# An antibody Fv against thiamine biosynthesis protein ThiS

The surface that this antibody covers on ThiS from Succinivibrionaceae combines nonpolar strand residues, a loop running into a short helix, and the C-terminal tail. It offers hydrophobic side chains, a few charges and exposed backbone for hydrogen bonding. All structures and outcomes here are computed predictions, and real binding may differ.

Target sequence: MKIFFNGEELEVDNGLSLAQFIKDRGLTPDGTACAVDENIIPKATWSDFKLEENMHLDVFTLVAGG

Starting Fv: VH: QVQLVESGGGVVRPGRSLRLSCAASGFTFSKTLMNWVRQAPGKGLEWVAYILGNLNLEYYRDSVKGRFTISRDDSKNTLYLQMNSLRTEDTAVYYCARTYFEKTEGGIIIYGMDVWGLGTTVTVSS VL: DIVMTQSPLSLSVTPGEPASISCRSSQSPLESDSSLELDWYLQKPGHSPQLLIYLISNPASGVPDRFSGSGSGTEYTLKISRVEAEDVGVYYCMQDDYNPWTFGQGTKLEIK

Backbone model:
């Protein structure tokens, strides 16, 4: 299935979880924040969150305010 | 100014229902993660549920699953908690709280629950 | 569920002296990183909780410099370098890495 990862098209397996996607990209969950269709997805929910066709996934560095 | 105001608490018998409301102002409600947190008399804080904005994603603590429903009406800037089949152990002050985040050039800041309401009291007794 | 265990549960401090509150998780982070997303809250007598520290070590807006947080793995610490009368209340740690989100049981700080 097709998703948009940081604005670019990417093919992923159907039913892929956000947690598995982050792992597959070699990113550490600590220090990472994810948004799907401009909504921050809590890290606690990544393993239950299934990616769907045409979702816009953005991955950010989790930073401190100061 | 950012503000959250809970209402709808009361005294009810076990097995009955209540609906709590949380009116929000001073921020973009539709882009926030909203929480219910409760505190039984003389006890600590206990997280109950959250709901995520546009995706309508909800998560509940196990002890309230199937009985409580969190919801939101973004046109009214209002968060709800429908509490069915109430039990005496649900007796608590119920707070609504937002989880705030901020997008910056360097990434995302997640501040945790930075704004809380004053709470509304639910008493479940025979 | 991740259990967050605070120590001590109660603490009486002379004004101007330091205080330290620990928070221990029942599980290590399971992924590649060694730290929880951990926050600290203060509930002053008769008030709603307020955010004190977010993401282990970052003061919330308006929080005095005397509050600091640290930790990794299963052990996290809130320190108050010089306790003031206004610091009286109950301190809670909270993790939001794993559902359900869980608080510690609270540490009551009093002035001696």
């Amino acid at each position: 299935m097709k998703i948009f990862f940081n604005g670019e098209e990417l093919e992923v397996d159907n039913g892929l979880s956000l947690a598995q996607f982050i792992k597959d990209r070699g990113l550490t969950p600590d220090g990472t924040a994810c948004a799907v269709d401009e909504n921050i997805i809590p890290k606690a929910t990544w393993s239950d969150f299934k990616l769907e066709e045409n979702m816009h996934l953005d991955v950010f560095t989790l930073v401190a305010g100061g | 100014q950012v503000q959250l105001v809970e209402s709808g608490g009361g005294v009810v018998r076990p097995g009955r229902s209540l609906r709590l409301s949380c009116a929000a102002s001073g921020f973009t409600f539709s882009k926030t993660l909203m929480n219910w947190v409760r505190q039984a008399p003389g006890k600590g804080l206990e997280w109950v549920a959250y709901i995520l904005g546009n995706l309508n994603l909800e998560y509940y603590r196990d002890s309230v699953k199937g009985r409580f429903t969190i919801s939101r009406d973004d046109s009214k800037n209002t968060l709800y908690l429908q509490m069915n089949s109430l039990r005496t152990e649900d007796t608590a002050v119920y707070y609504c709280a937002r989880t705030y985040f901020e997008k910056t050039e360097g990434g995302i800041i997640i501040y945790g629950m930075d704004v809380w309401g004053l709470g509304t009291t639910v008493t479940v007794s025979s | 569920d991740i259990v967050m265990t605070q120590s001590p549960l109660s603490l009486s401090v002379t004004p101007g002296e330091p205080a330290s509150i620990s928070c221990r998780s029942s599980q290590s982070p399971l992924e590649s990183d060694s730290s929880l997303e951990l926050d600290w809250y203060l509930q002053k007598p008769g008030h709603s909780p307020q955010l004190l520290i977010y993401l282990i070590s970052n003061p919330a807006s308006g929080v005095p410099d005397r509050f600091s947080g640290s930790g990794s793995g299963t052990e996290y610490t809130l320190k108050i370098s010089r306790v003031e009368a206004e610091d009286v209340g109950v301190y809670y740690c909270m993790q939001d890495d794993y559902n359900p989100w869980t608080f510690g049981q609270g540490t009551k700080l009093e002035i001696k």

Antibody residues carry the prefix HC (heavy chain) or LC (light chain), and unprefixed residues belong to ThiS. Numbering is sequential along each chain rather than following an antibody scheme.

Initially, CDR-H3 lies against I40, F60 and the tail, CDR-H2 reaches N39 and F49, and residues from both chains gather around P42 to T45. Each round mutates the best design so far, the incumbent, and is judged against it.

## Round 1: HC Y50Q + HC G107W + LC S35H

HC Y50 rests on P42 and hydrogen-bonds to T45. HC G107 grazes F60, T61 and V63, and LC S35 grazes D30.

The variant is strongly disfavored by the calculation, and no reliable complex emerges. Losing the ring over P42 or crowding the tail with tryptophan could be responsible.

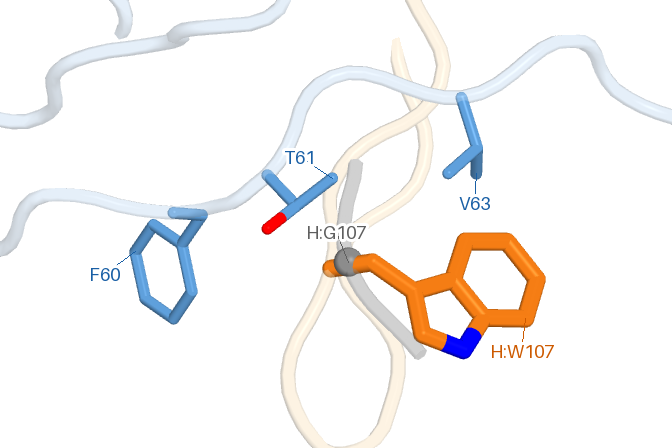
HC G107W near F60, T61 and V63, with the old residue gray, the new one orange and target residues blue. The close-ups each come from a single predicted structure, whose polar contacts are dashed; a bond that most other predictions lack is treated as absent in the text.

## Round 2: HC I108V + LC D97E + LC N99L

HC I108 contacts A33, I40 and F60 while pairing its backbone with T61 and V63. LC D97 forms a salt bridge with K43 and a backbone bond with A44, and LC N99 hydrogen-bonds to A44 and T45.

The modelled interaction gets weaker, and the binding geometry is uncertain. Two mutations are conservative, but leucine cannot make asparagine's side-chain hydrogen bonds, a plausible cost.

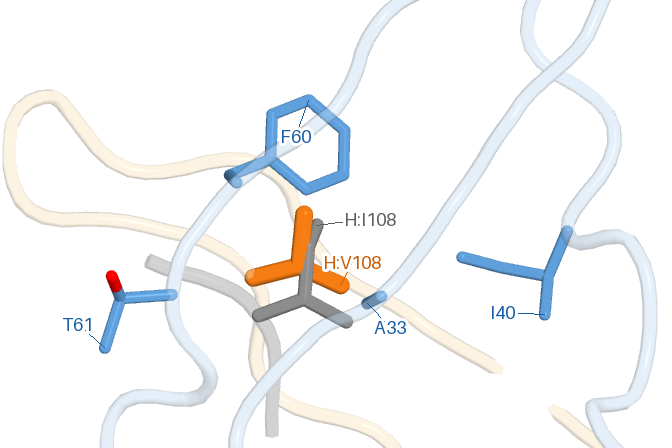
HC I108V beside target A33, I40, F60 and T61.

## Round 3: HC F101Y + HC Y111I

In CDR-H3, HC F101 lies against I40 and HC Y111 just reaches G65.

This variant is expected to be a weaker binder. Its placement is too uncertain to show why, although the ring of HC Y111 may help support the loop.

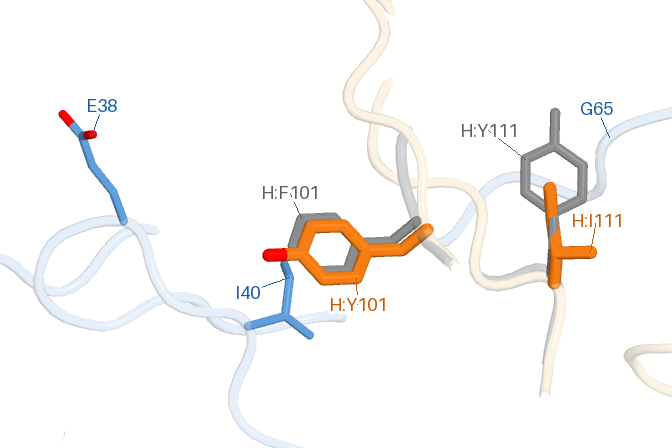
HC F101Y + HC Y111I with target E38, I40 and G65.

## Round 4: HC L57I + HC Y111V + LC Y54M

HC L57 contacts F49. HC Y111 skims G65, whose backbone hydrogen-bonds to the framework residue LC Y54.

The calculation disfavors the combination and gives no dependable structure. Methionine lacks tyrosine's hydroxyl, so the tail may lose an anchor.

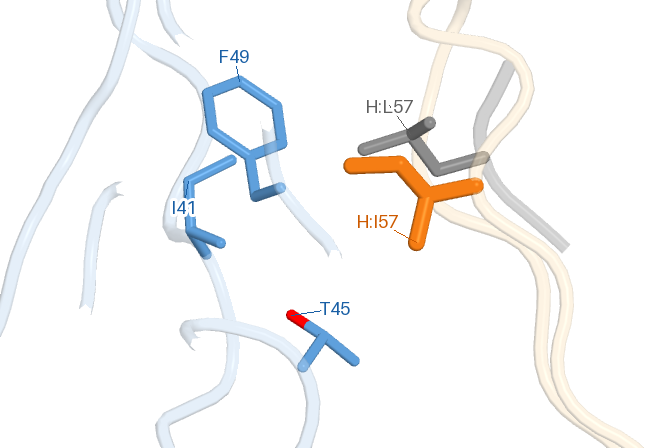
HC L57I among target I41, T45 and F49.

## Round 5: HC Y111T + LC E31H + LC D97Q

HC Y111 borders G65, LC E31 rests against P29, and LC D97 pairs with the charge of K43.

The modelled interaction gets much weaker, with no settled binding mode. Removing two negative charges may matter, as may another loss of the ring at HC 111. The starting design remains the incumbent.

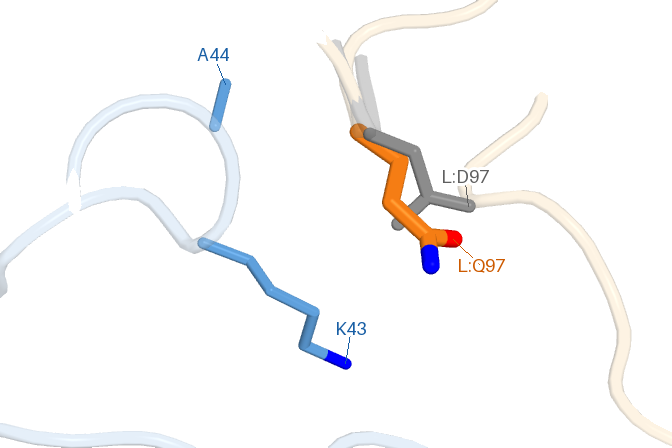
LC D97Q next to target K43 and A44.

## Round 6: HC N54S + HC K103F + LC Y98H

HC N54 touches N39 and hydrogen-bonds to it through its own backbone. HC K103 lies on F60, and LC Y98 brushes A44.

The calculation favors this variant, which becomes the incumbent. HC S54 keeps the backbone bond and adds a side-chain hydrogen bond to N39. HC F103 still meets F60, where an aromatic ring probably suits the nonpolar surface better than a charged lysine. LC H98 stays peripheral. The individual contributions cannot be separated.

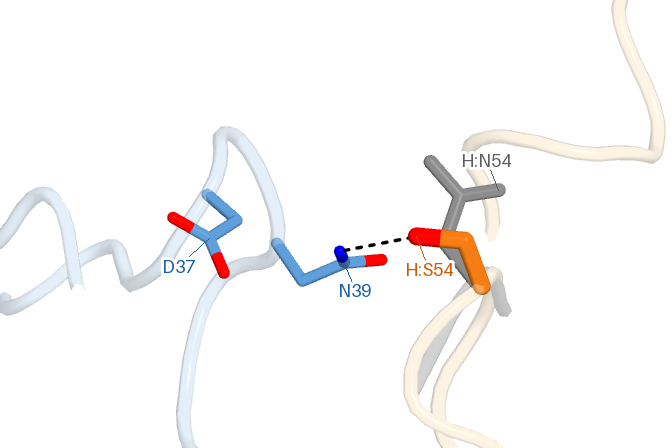
HC N54S with target D37 and N39.

## Round 7: HC F101Y + HC G107E + HC I109T

HC F101 contacts I40, HC G107 skims T61 and V63, and HC I109 lies along V63, A64 and G65.

Predicted binding is essentially unchanged, so the incumbent stays. HC Y101 and HC T109 hydrogen-bond to the backbones of E38 and V63, respectively, HC E107 meets V63, and HC F103 gains A35 and E38. Losses elsewhere, including the bond from HC Y50 to T45, may offset these gains.

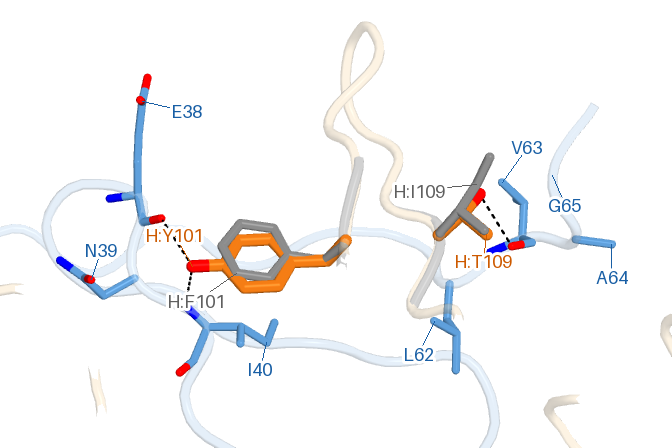
HC I109T + HC F101Y with target E38 to I40 and L62 to G65.

## Round 8: HC L52F + HC F101I + LC N99Q

HC L52 sits against I41 and P42, HC F101 covers I40, and LC N99 hydrogen-bonds to A44 and T45.

A far weaker binder is expected, and it cannot be placed reliably. Phenylalanine may be too bulky beside P42, while the longer glutamine could misplace its amide.

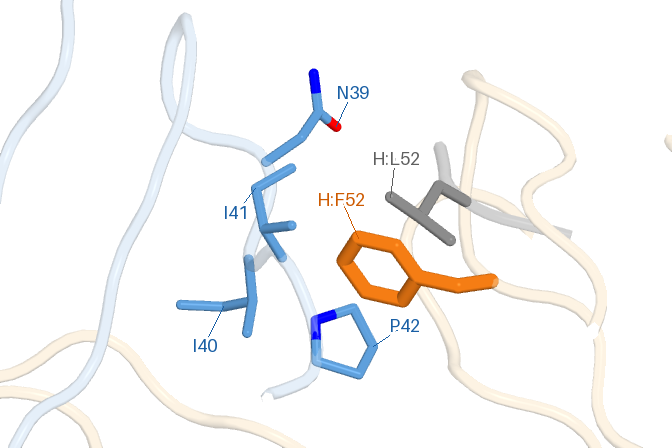
HC L52F facing target N39 to P42.

## Round 9: HC F103V + LC D96F + LC N99W

HC F103 leans on F60. LC D96 lies at the edge of A44, and LC N99 bonds to that residue's backbone and to T45.

These mutations are disfavored by the calculation. HC V103 still reaches F60 and LC F96 remains marginal. LC W99 rests on T45 without either hydrogen bond, suggesting that bulk is a poor substitute for polar pairing at this helix.

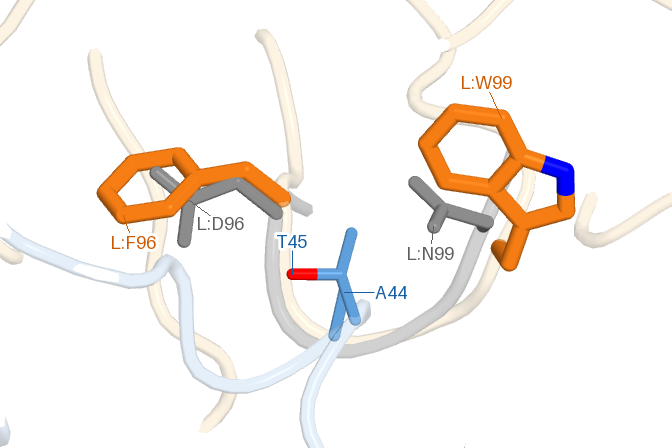
LC N99W + LC D96F beside target A44 and T45.

## Round 10: HC L33Y + HC G107Y + LC L55W

HC L33 contacts P42. HC G107 lightly touches T61 and V63, as LC L55 does L62.

The modelled interaction weakens sharply, leaving no trustworthy arrangement. Each mutation introduces a large aromatic ring, so crowding is a reasonable inference.

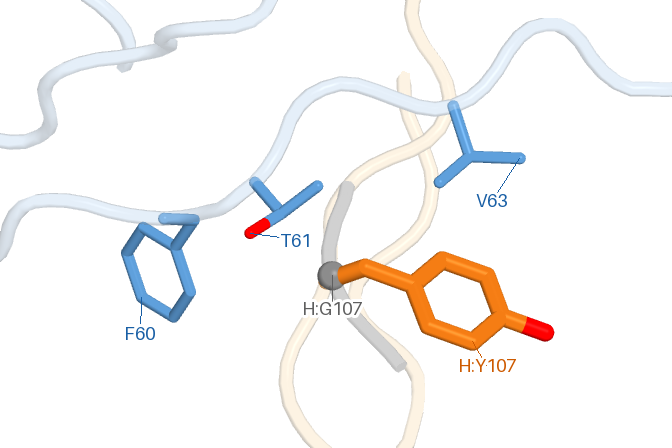
HC G107Y near target F60, T61 and V63.

## Round 11: HC F101Y + HC I108A

HC F101 and HC I108 both touch I40. The latter also contacts A33 and F60 and pairs its backbone with T61 and V63.

The variant is expected to be a much stronger binder, and both mutations are carried forward. HC Y101 keeps I40, adds N39 and hydrogen-bonds to the E38 backbone. HC A108 gives up A33 and I40 but retains F60 and the backbone pairing, while HC F103 extends onto A35 and E38.

The tyrosine's bond and the wider reach of HC F103 also appear in round 7 without net benefit. Alanine may therefore help the loop settle, or the other mutations in that round may mask a gain.

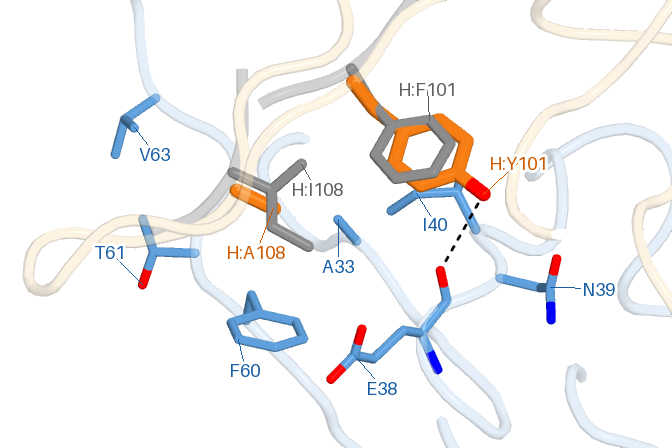
HC I108A + HC F101Y with target A33, E38, I40, F60, T61 and V63.

## Round 12: HC K31H + HC L33V + HC I109Y

HC K31 forms a salt bridge with E38, HC L33 touches P42, and HC I109 follows the tail from V63 to G65.

Here the modelled interaction gets weaker. HC H31 loses the salt bridge, HC V33 hardly reaches P42, and HC Y109 holds only V63. Any of these losses could contribute.

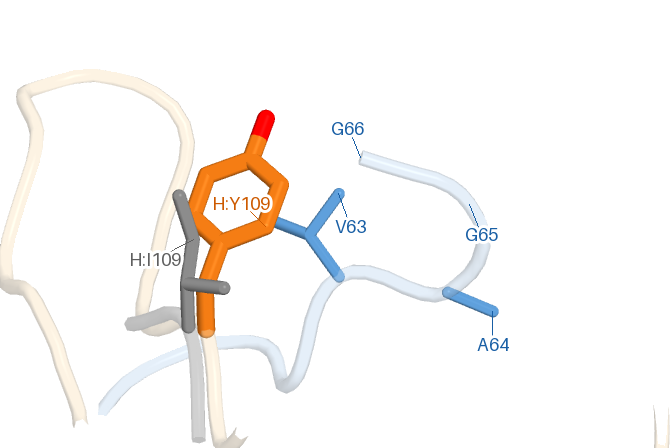
HC I109Y along target V63 to G66.

## Round 13: HC L55N + HC F103M + HC G107Y

HC L55 contacts V36 and F49, HC F103 spans A35, E38, I40 and F60, and HC G107 skirts the start of the tail.

The calculation strongly disfavors this set and leaves its contacts unresolved. Asparagine may suit the nonpolar patch poorly, methionine lacks the ring's flat face, and tyrosine may crowd the loop.

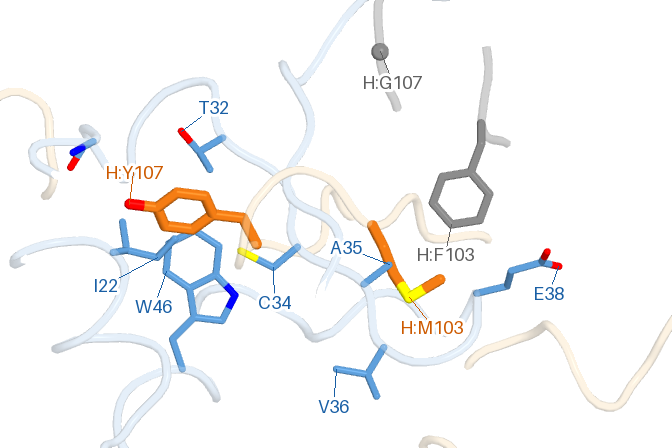
HC F103M + HC G107Y overlaid on the earlier design's pose, with target T32, C34, A35, V36 and E38.

## Round 14: HC L52V + HC G106N + LC D97I

HC L52 contacts I41 and P42, HC G106 brushes T61 and V63, and LC D97 makes its salt bridge with K43.

The modelled interaction gets stronger, giving a new incumbent. HC V52 keeps P42, and HC N106 stays marginal. LC I97 lies against K43, while LC L30 gains contact with P29 and K43. The lost salt bridge may be dispensable because LC E37 still pairs with the lysine's charge, leaving isoleucine to cover its hydrocarbon stem.

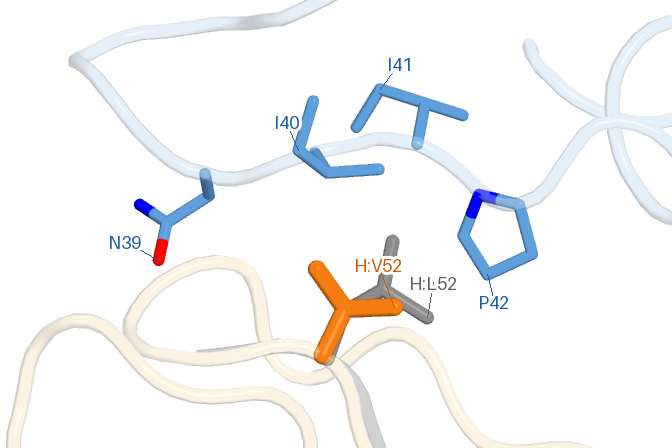
HC L52V facing target N39 to P42.

## Round 15: HC S54L + HC N106Y + LC I97E

HC S54 hydrogen-bonds to N39, HC N106 grazes T61 and V63, and LC I97 flanks K43.

The result is expected to be a weaker binder. HC L54 loses the hydrogen bond, and HC Y106 adds no close contact. LC E97 touches K43 and gains a backbone bond with A44, but forms no salt bridge. The loss at N39 is a likely contributor.

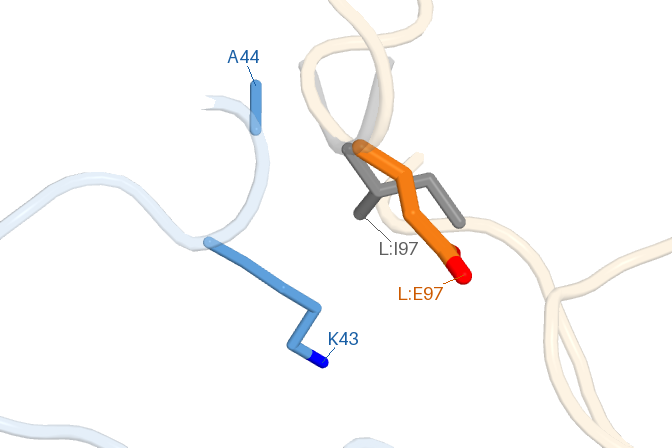
LC I97E next to target K43 and A44.

## Round 16: HC S54N + HC F103K + HC A108I

These mutations restore starting residues. HC S54 bonds to N39, HC F103 covers A35, E38, I40 and F60, and HC A108 adjoins F60.

The reversal is disfavored by the calculation. HC N54 still bonds to N39, but HC K103 keeps only F60. HC I108 regains I40 as HC I110 loses it. Reduced coverage of the nonpolar patch probably explains part of the decline.

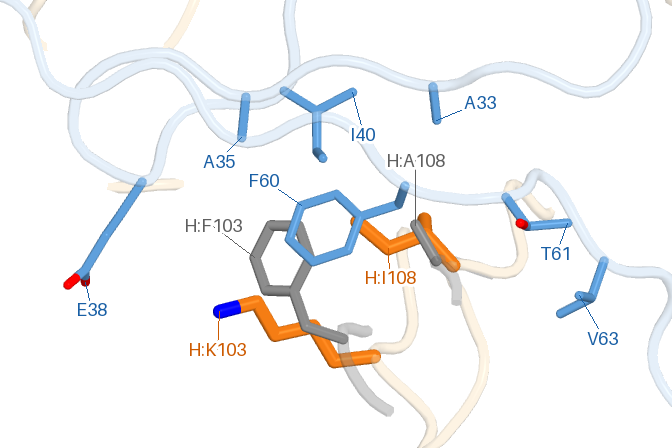
HC A108I + HC F103K with target A33, A35, E38, I40 and F60.

## Round 17: HC Y50W + HC V52Y + HC F103H

HC Y50 and HC V52 both press on P42, while HC F103 covers the patch around I40 and F60.

A much weaker binder is expected, with no clear orientation on ThiS. Larger rings may overfill the space around the proline, and histidine is a more polar partner for the patch.

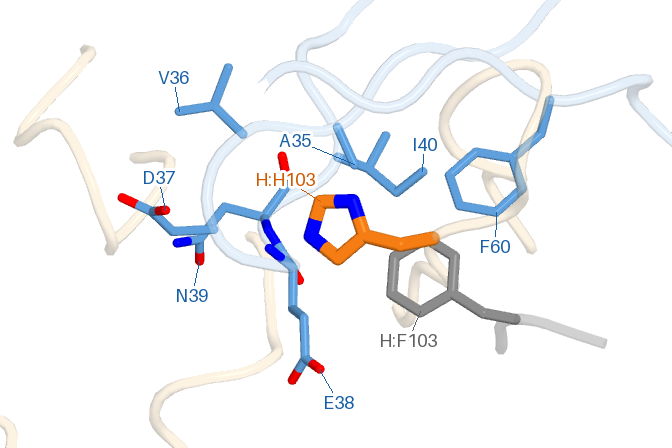
HC F103H overlaid on the earlier design's pose, with target A35 to I40 and F60.

## Round 18: HC K31N + HC A108I + LC S35Y

HC K31 pairs with E38, HC A108 touches F60 and bonds to the backbone of T61 and V63, and LC S35 skims D30.

The modelled interaction gets far weaker, even though LC Y35 gains contact with D30 and a hydrogen bond to the G31 backbone. HC N31 loses the salt bridge. HC I108 reaches I40 while HC F103 and HC I110 lose it, suggesting that isoleucine competes with its neighbors for that surface.

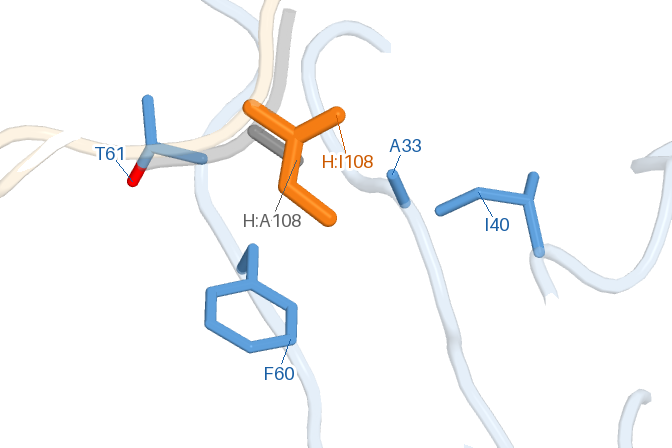
HC A108I beside target A33, I40, F60 and T61.

## The resulting design

The best design is the incumbent from round 14, expected to be a much stronger binder than the start, and its interface is predicted with confidence. It carries HC L52V + HC N54S + HC F101Y + HC K103F + HC G106N + HC I108A + LC D97I + LC Y98H.

Final Fv: VH: QVQLVESGGGVVRPGRSLRLSCAASGFTFSKTLMNWVRQAPGKGLEWVAYIVGSLNLEYYRDSVKGRFTISRDDSKNTLYLQMNSLRTEDTAVYYCARTYYEFTENGAIIYGMDVWGLGTTVTVSS VL: DIVMTQSPLSLSVTPGEPASISCRSSQSPLESDSSLELDWYLQKPGHSPQLLIYLISNPASGVPDRFSGSGSGTEYTLKISRVEAEDVGVYYCMQDIHNPWTFGQGTKLEIK

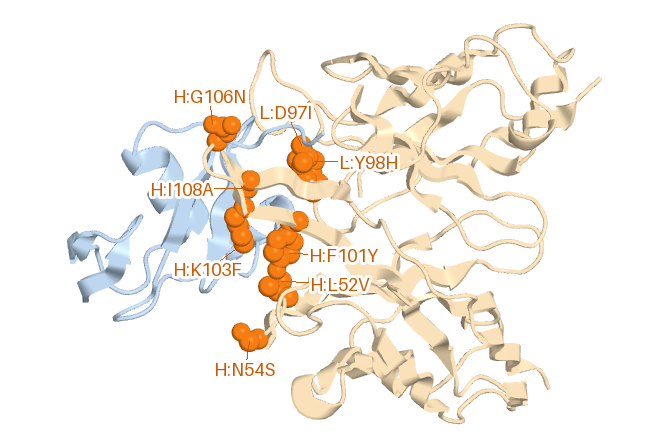
The final complex, with ThiS pale blue, the antibody pale orange and side chains that differ from the start as orange spheres.

## What ThiS asks of a binder

Because every round combines mutations, preferences at single positions are inferences. In CDR-H3, the predictions favor tyrosine at HC 101 to cover I40 and bond to the E38 backbone, and phenylalanine at HC 103 across A35, I40 and F60. A small alanine at HC 108 appears to leave them room while preserving backbone pairing with T61 and V63. Isoleucines at HC 109 and HC 110 line the tail.

Around P42, the favored arrangement is HC L33, HC Y50 and LC W101, with a compact aliphatic residue at HC 52. Polar partners complete the site: HC K31 for E38, HC S54 for N39, LC N99 for A44, LC Y54 for G65 and LC E37 for K43. With that last charge matched, LC 97 can be hydrophobic.

The predictions disfavor combinations that enlarge the residues around P42, put an aromatic ring at HC 107, replace HC Y111 or LC N99, or remove the positive charge facing E38. Overall, they favor side chains that fit together over added bulk.